Client: What surface does this minibinder cover on its target, an ester cyclase from Hyphomonas sp.?

Consultant: A stretch of strands, with neighboring loops and a helix. Every structure and outcome here is computed, not measured.

Client: The target sequence is: FAHPRYEMHGGGQVFDGEAAVRRYFELSRTPFPDQDNEIISIAVDEATDKLLVEFWLTGTHTGPLQVGKTMIEPTGRRFKVRMAATFEFAPGSDRIICERPYYDQGAVLRALDLV

The starting binder, our first parent, is: MSEFLRDFLINRNEKQSKKNIMKLMKVLYDHIKKHRHVLPNDKELDESLKEYEEVEKAFDDGKSDKYTVEEMMDILDEMLKFFRQVLQKLKQ

This is the structural model for those sequences.
């Protein structure tokens, strides 16, 4: 029914389909179970049927964090970092078919004093 | 409404959830109003726009507790339908 797709910028990872997207959301929240968004600004690009969003990503490092082959134990530290994402509509539909986050893991790691 | 957008807007802080939803609704509202003339007369559309205006007034008056997150999400969902219709008309 919904055929959502989550496309990570920079790495080319694509999570296609509701089940894959849901699993990604679950895994991505393991290190930061309280991960939340605070919208900064939104724009409409009428030519490409997109919503462009800038936001704060917030969370607390209370779960295990996998970085490469290293599992980093919870530090209890909190982060608030600026991110962006786009949302695209399916052709002929009022449903969002794709979210493309511009996720900055480096900024998150620096905010947690891990790099 | 897709799982993506709902998941993105909802915050553990209820007040923040309402702020996120309001920011999106305002952008949709402004866009629909700007291009209202490309859509046919539609009583449901006009009622949706008025409903948003009532929510906005409640927020401006410090009375955001008048609306639940779910009520605001329902209004947003309806506004997304009309926003999409505007986008389609602009490409004709």
């Amino acid at each position: 029914f919904a055929h959502p797709r989550y496309e990570m910028h920079g790495g080319g990872q694509v999570f296609d389909g509701e089940a894959a997207v849901r699993r990604y959301f679950e895994l991505s929240r393991t290190p930061f179970p309280d991960q939340d968004n605070e919208i900064i600004s939104i724009a409409v690009d009428e030519a490409t049927d997109k919503l462009l969003v800038e936001f704060w990503l917030t969370g607390t490092h209370t779960g295990p964090l996998q970085v490469g082959k290293t599992m980093i134990e919870p530090t209890g530290r909190r982060f608030k970092v600026r991110m962006a994402a786009t949302f695209e509509f399916a052709p002929g539909s009022d449903r969002i078919i794709c979210e493309r986050p511009y996720y900055d893991q480096g900024a998150v790691l620096r905010a947690l004093d891990l790099v | 409404m897709s799982e993506f957008l709902r998941d993105f807007l909802i915050n553990r802080n209820e007040k923040q959830s309402k702020k996120n939803i309001m920011k999106l609704m305002k952008v949709l509202y402004d866009h629909i109003k700007k291009h209202r003339h490309v859509l046919p007369n539609d009583k449901e559309l006009d009622e949706s726009l008025k409903e948003y205006e009532e929510v906005e007034k409640a927020f401006d008056d410090g009375k955001s507790d008048k609306y639940t997150v779910e009520e605001m999400m329902d209004i947003l969902d309806e506004m997304l339908k009309f926003f999409r219709q505007v986008l389609q008309k602009l490409k004709q």

Replacements are always in the binder, and the residues they touch are the target's. Glu3 pairs with Arg22, Arg12 with Asp36, and Leu24 touches Ile42. Would you expect Glu3 to Asp, Arg12 to Tyr and Leu24 to Gln to loosen the hold?

Consultant: Yes, the predicted hold loosens greatly. No reliable pose emerges, so contacts cannot explain why.

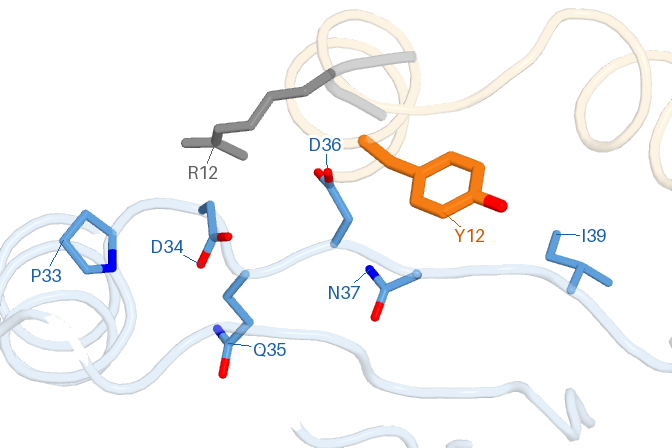
Arg12 to Tyr, overlaid on the parent's pose near target Pro33 and Asp36, with the old side chain gray, the new orange and the target blue. Only one of the repeated predictions is pictured each time, with dashes for its possible hydrogen bonds; a bond that most other predictions lack is treated as absent in the text.

Client: Arg84 forms a salt bridge with Asp49, and Leu90 touches Glu46. Would Glu3 to Gln, Arg84 to Phe and Leu90 to Glu bind weaker or stronger?

Consultant: Probably neither; the prediction is roughly equal. Phe84 lies against Phe89, and Glu90 approaches the like-charged Glu46. The bridges to Arg22 and Asp49 vanish, suggesting neither is essential.

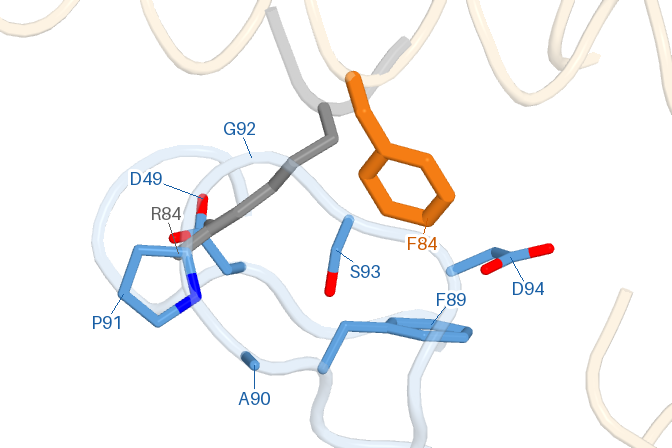
Arg84 to Phe, beside target Asp49 and Phe89.

Client: Phe4 sits among Pro4, Tyr6, Val21 and Phe25; Leu87 touches Glu46, Asp49 and Phe89. Is Phe4 to Leu, with Arg84 to Lys and Leu87 to Met, bad news?

Consultant: Neither good nor bad, as modelled. Leu4 still meets Phe25, Lys84 keeps the bridge, and Met87 reaches Val44. Similar chemistry probably suffices.

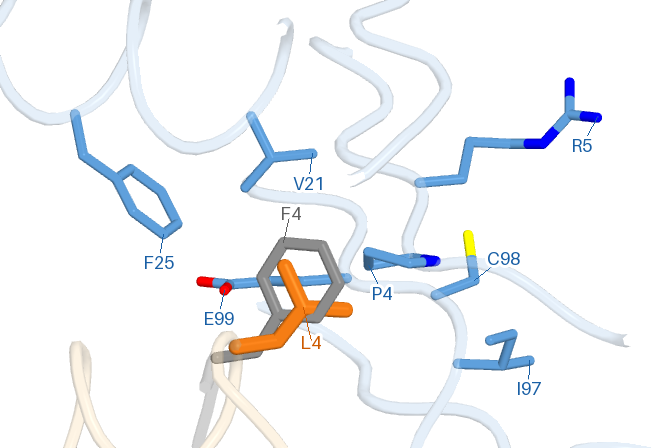
Phe4 to Leu, near target Pro4 and Phe25.

Client: Phe8 nestles among Ile39, Val53, Phe55 and target Phe87; Asn20 hydrogen-bonds to the backbone of Asn37 and Ile39. Do Phe4 to Val, Phe8 to Val and Asn20 to Trp improve binding, or are they a liability?

Consultant: A large predicted liability. Val4 still touches Phe25, but Val8 reaches only Phe55, and Trp20 loses the Ile39 hydrogen bond. An underfilled hydrophobic pocket may contribute.

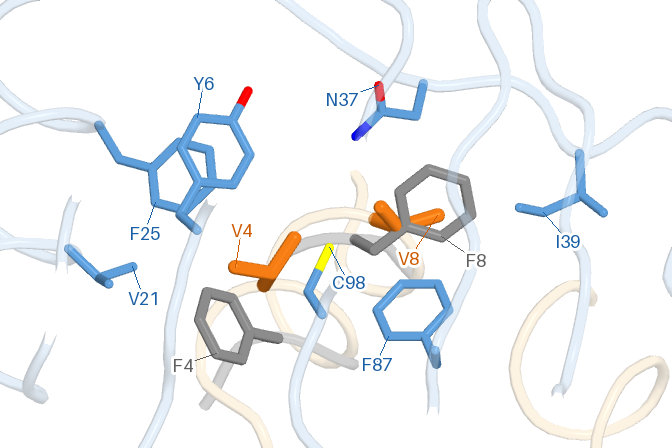
Phe4 to Val and Phe8 to Val, near target Phe25, Ile39 and Phe87.

Client: Leu9 grazes Ile39, Lys23 rests on it, and Val27 touches Ile42. With Leu9 to Phe, Lys23 to Asn and Val27 to Ala, would binding suffer?

Consultant: No, it should hold steady in the model. Phe9 reaches both isoleucines, and the smaller residues keep their partners, perhaps explaining the tolerance.

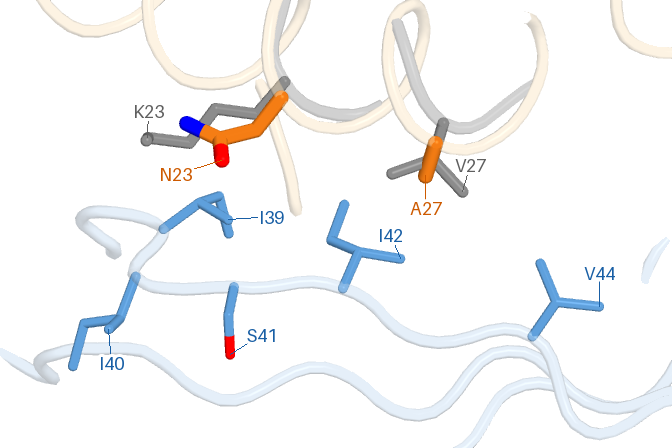
Lys23 to Asn and Val27 to Ala, along target Ile39 and Ile42.

Client: Phe8 fills its pocket, Arg12 holds Pro33 and Asp36, and Leu80 touches Phe89. What do Phe8 to Gln, Arg12 to Gly and Leu80 to Ala do to the complex?

Consultant: They weaken it greatly, by prediction. Gln8 hydrogen-bonds to Glu99 but leaves Ile39 and Val53, Gly12 loses contact, and Ala80 leaves Phe89. A polar bond probably cannot repay so much lost packing.

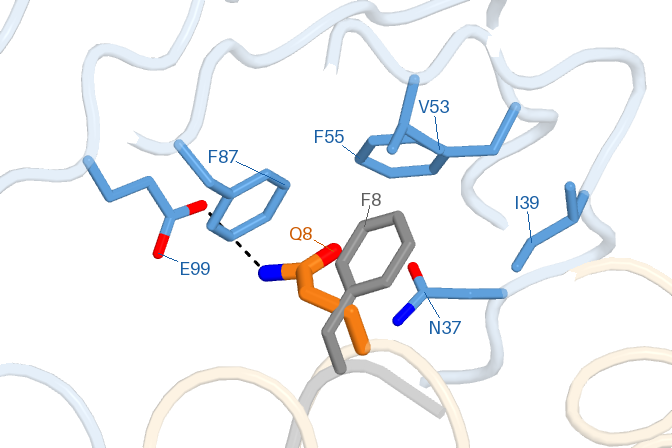
Phe8 to Gln, among target Ile39, Val53, Phe55 and Glu99.

Client: Ser2 touches Ile96, Phe4 meets Phe25, and Asn11 bonds to Asn37's backbone. Would Ser2 to Gln, Phe4 to Ile and Asn11 to Pro loosen the hold?

Consultant: No, the computed hold is about unchanged. Gln2 bonds to the backbone of Asp94 and Ile96, and Ile4 shifts toward Ile97, possibly offsetting the bond Pro11 loses.

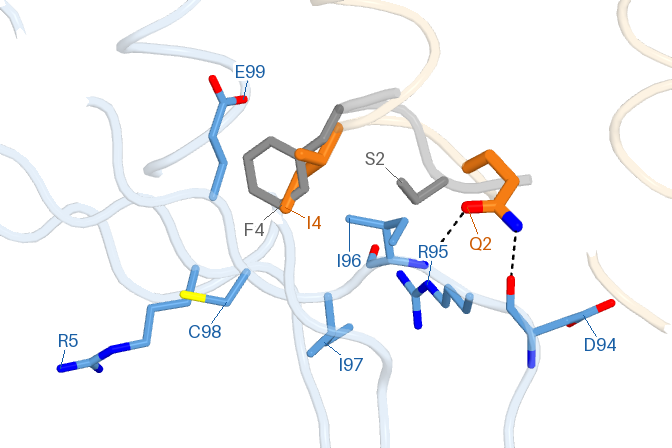
Phe4 to Ile and Ser2 to Gln, near target Asp94, Ile96 and Ile97.

Client: Gln16 touches Glu38, Leu24 Ile42, and Leu87 Phe89. Would Gln16 to His, Leu24 to Gln and Leu87 to Lys bind weaker or stronger?

Consultant: Much weaker, the prediction says. His16 bonds to Asp36, which binder Arg12 releases. Gln24 stays on Ile42, while Lys87 pairs with Asp49 but leaves Phe89. Polar groups may suit these hydrophobic neighbors poorly.

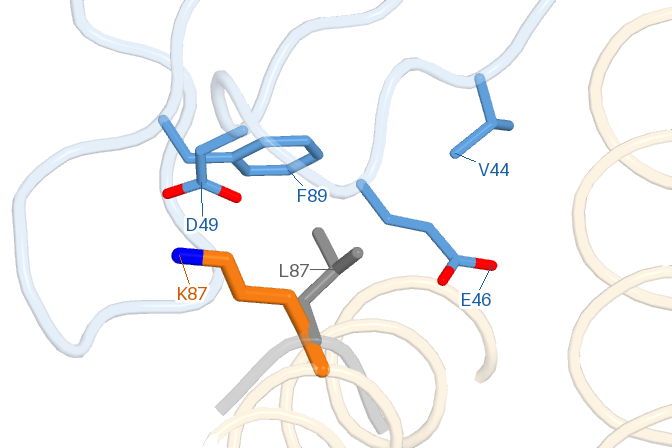
Leu87 to Lys, near target Asp49 and Phe89.

Client: Glu3 pairs with Arg22, Phe4 lies by Phe25, and Leu87 by Asp49. May I ask whether Glu3 to Tyr, Phe4 to Leu and Leu87 to Phe are bad news?

Consultant: No, they are good news for predicted binding, and this candidate becomes the parent. Tyr3 covers Val21, Arg22 and Phe25, Leu4 keeps Phe25, and binder Phe87 reaches Val44. Broader nonpolar contact may help, though no replacement is isolated.

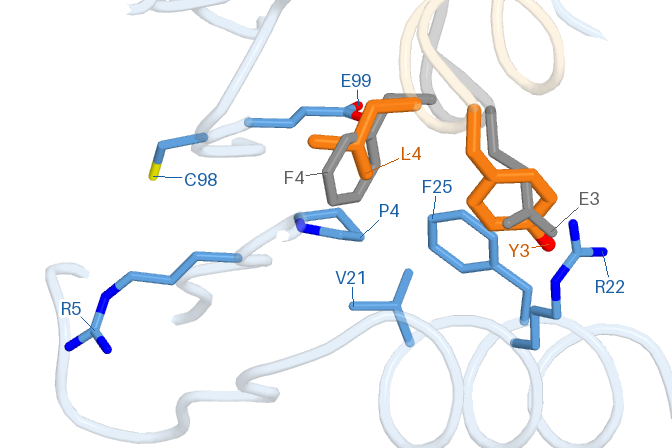
Phe4 to Leu and Glu3 to Tyr, beside target Val21, Arg22 and Phe25.

Client: Ser2 now bonds to Ile96's backbone; Leu24 touches Ile42, and Leu80 Phe89. Do Ser2 to Asp, Leu24 to Gln and Leu80 to Met help or hurt?

Consultant: They are a predicted liability. All keep their partners, so contacts don't explain it. Gln24 recurs in weaker candidates, making its polarity a suspect.

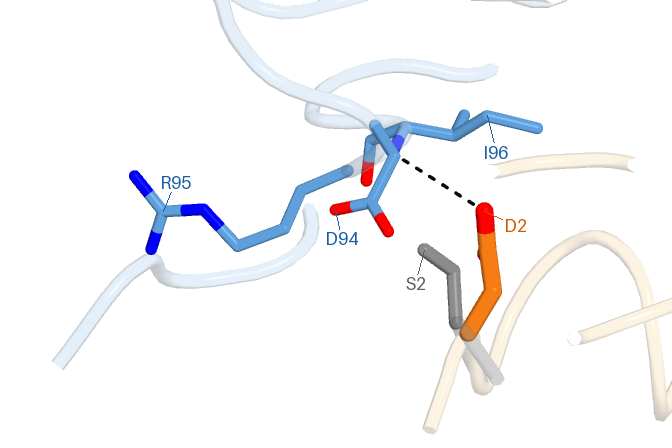
Ser2 to Asp, near target Asp94, Arg95 and Ile96.

Client: Gln16 touches Glu38, Val27 touches Ile42, and Arg84 bonds to Asp49 and the backbone of Ala90 and Ser93. With Gln16 to Arg, Val27 to Ala and Arg84 to Lys, would binding suffer?

Consultant: Yes, predicted binding suffers. Arg16 gains a bridge to Glu38, Ala27 keeps Ile42, and Lys84 loses the backbone bonds. The latter two appeared in neutral candidates, casting suspicion on Arg16, but the cause is unclear.

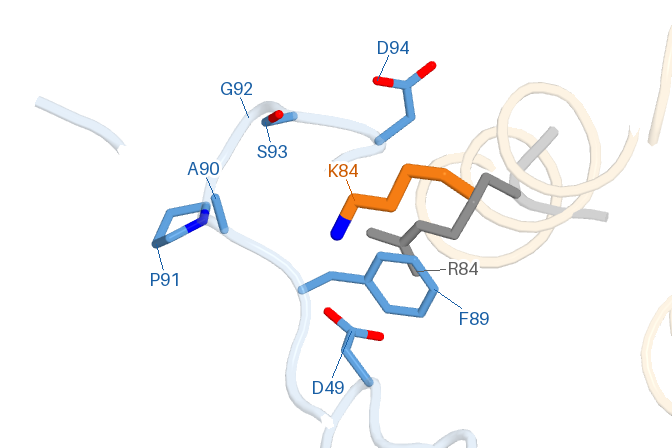
Arg84 to Lys, beside target Asp49, Ala90 and Ser93.

Client: Phe83 touches Val44, Leu51 and Phe89, while Lys81 skims Asp94 and Gln88 skims Gly92. What do Lys81 to Arg, Phe83 to Ile and Gln88 to Asp do?

Consultant: Nothing notable is predicted. Ile83 keeps only Phe89, Arg81 stays marginal, and Asp88 loses touch. New contacts from binder Leu90 and Lys91 to Glu46 might compensate.

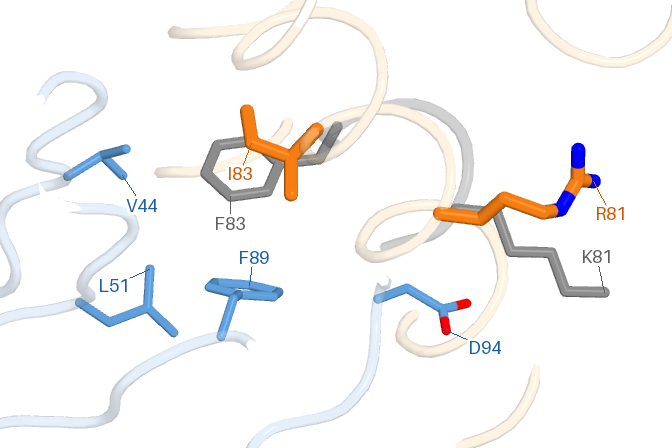
Phe83 to Ile and Lys81 to Arg, near target Val44, Leu51, Phe89 and Asp94.

Client: Phe8 and Asn11 both bond to Asn37, and binder Phe87 spans Val44 to Asp49. Would Phe8 to Tyr, Asn11 to Gln and Phe87 to Lys loosen the hold?

Consultant: Yes, greatly, as modelled. Gln11 keeps its bond, but Tyr8 bonds to Glu99 and abandons Asn37, Ile39 and Val53, while Lys87 leaves Val44. The hydroxyl may draw the ring out of place, though lysine could share the blame.

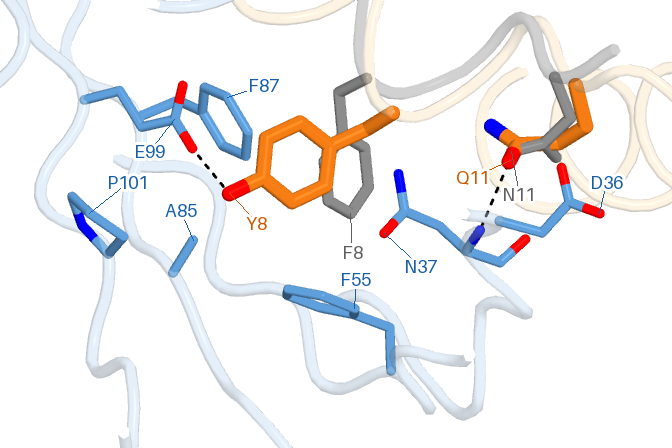
Phe8 to Tyr and Asn11 to Gln, near target Asn37, Phe55 and Glu99.

Client: Tyr3 covers Val21 and Phe25, Lys23 touches Ile39, and Arg84 pairs with Asp49. Would Tyr3 to Leu, Lys23 to Ile and Arg84 to Ala bind weaker or stronger?

Consultant: Stronger, most likely, by prediction, so this becomes the parent. Leu3 adds Glu18, Ile23 spans Ile39 and Ile42, and Ala84 touches just Ser93 and Asp94. Together, the packing gains seem to outweigh the lost bridge.

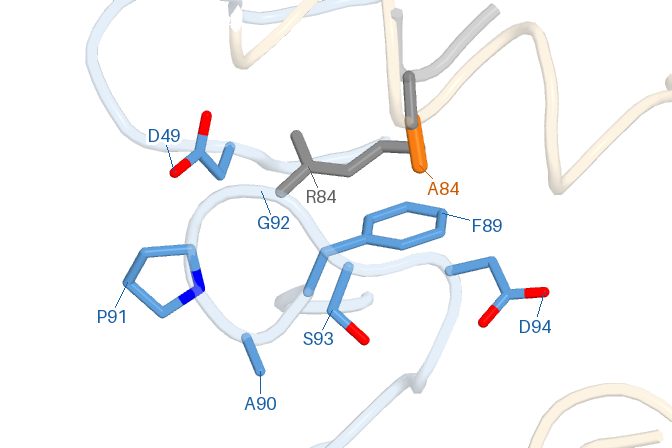
Arg84 to Ala, beside target Asp49, Ser93 and Asp94.

Client: Asp7 pairs with Arg29, Glu70 has no steady partner, and binder Phe87 touches Val44, Glu46, Asp49 and Phe89. Are Asp7 to Asn, Glu70 to Asp and Phe87 to Leu bad news?

Consultant: Neither good nor bad, computationally. Asn7 loses the bridge but keeps Phe25, Asp70 stays uninvolved, and Leu87 retains only Glu46. Apparently neither bridge nor ring is indispensable.

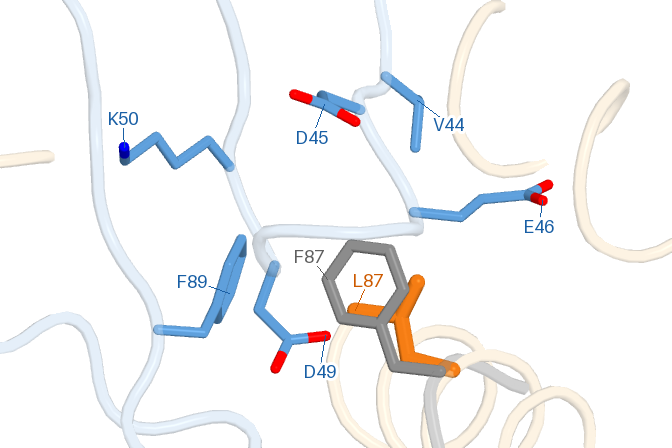
Phe87 to Leu, near target Val44, Glu46 and Phe89.

Client: Asn11 bonds to Asn37, Lys81 skims Asp94, and binder Phe87 reaches Phe89. Do Asn11 to Ser, Lys81 to Met and Phe87 to Leu improve binding, or are they a liability?

Consultant: Neither; the prediction is neutral. Ser11 bonds to Asp36 instead, Met81 remains peripheral, and Leu87 touches Glu46 and Asp49. One hydrogen bond plausibly substitutes for another.

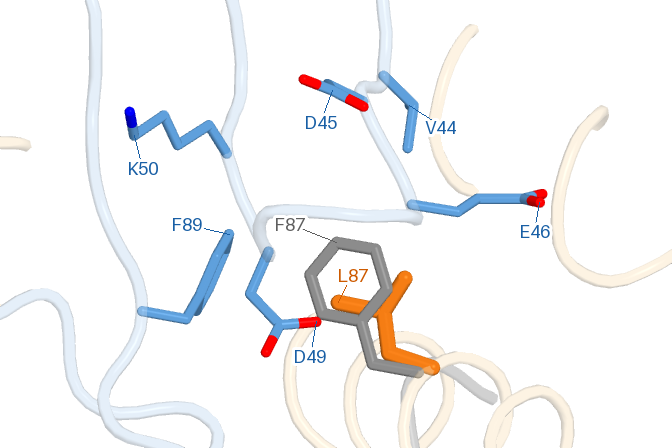
Phe87 to Leu, beside target Glu46 and Asp49.

Client: Which design comes out best overall?

Consultant: The current parent, carrying Leu3, Leu4, Ile23, Ala84 and Phe87, is predicted to bind better than the start: MSLLLRDFLINRNEKQSKKNIMILMKVLYDHIKKHRHVLPNDKELDESLKEYEEVEKAFDDGKSDKYTVEEMMDILDEMLKFFAQVFQKLKQ

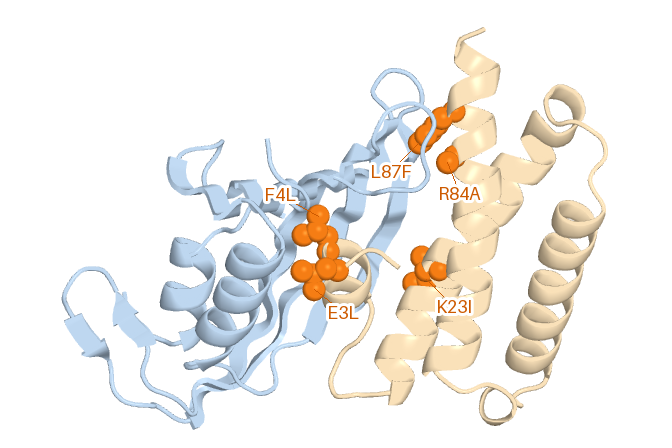
The final complex, with the target pale blue, the binder pale orange and changed side chains as orange spheres.

Client: What does this target want from a binder?

Consultant: The predictions favor hydrophobic coverage. Keep binder Phe8 in the pocket of target Ile39, Val53, Phe55 and Phe87. They favor nonpolar residues at binder positions 3 and 4 against target Phe25, at 23 and 24 along Ile39 and Ile42, and at 80, 83 and 87 around Phe89. Binder Asn20 and Arg12 supply hydrogen bonds to the target's backbone and are worth retaining, whereas salt bridges from positions 3, 7 and 84 look dispensable.

Avoid smaller or more polar residues at binder position 8, glutamine at 24 and lysine at 87, and be wary of changing Gln16. Each appeared only in candidates predicted to be weaker, although always alongside other replacements.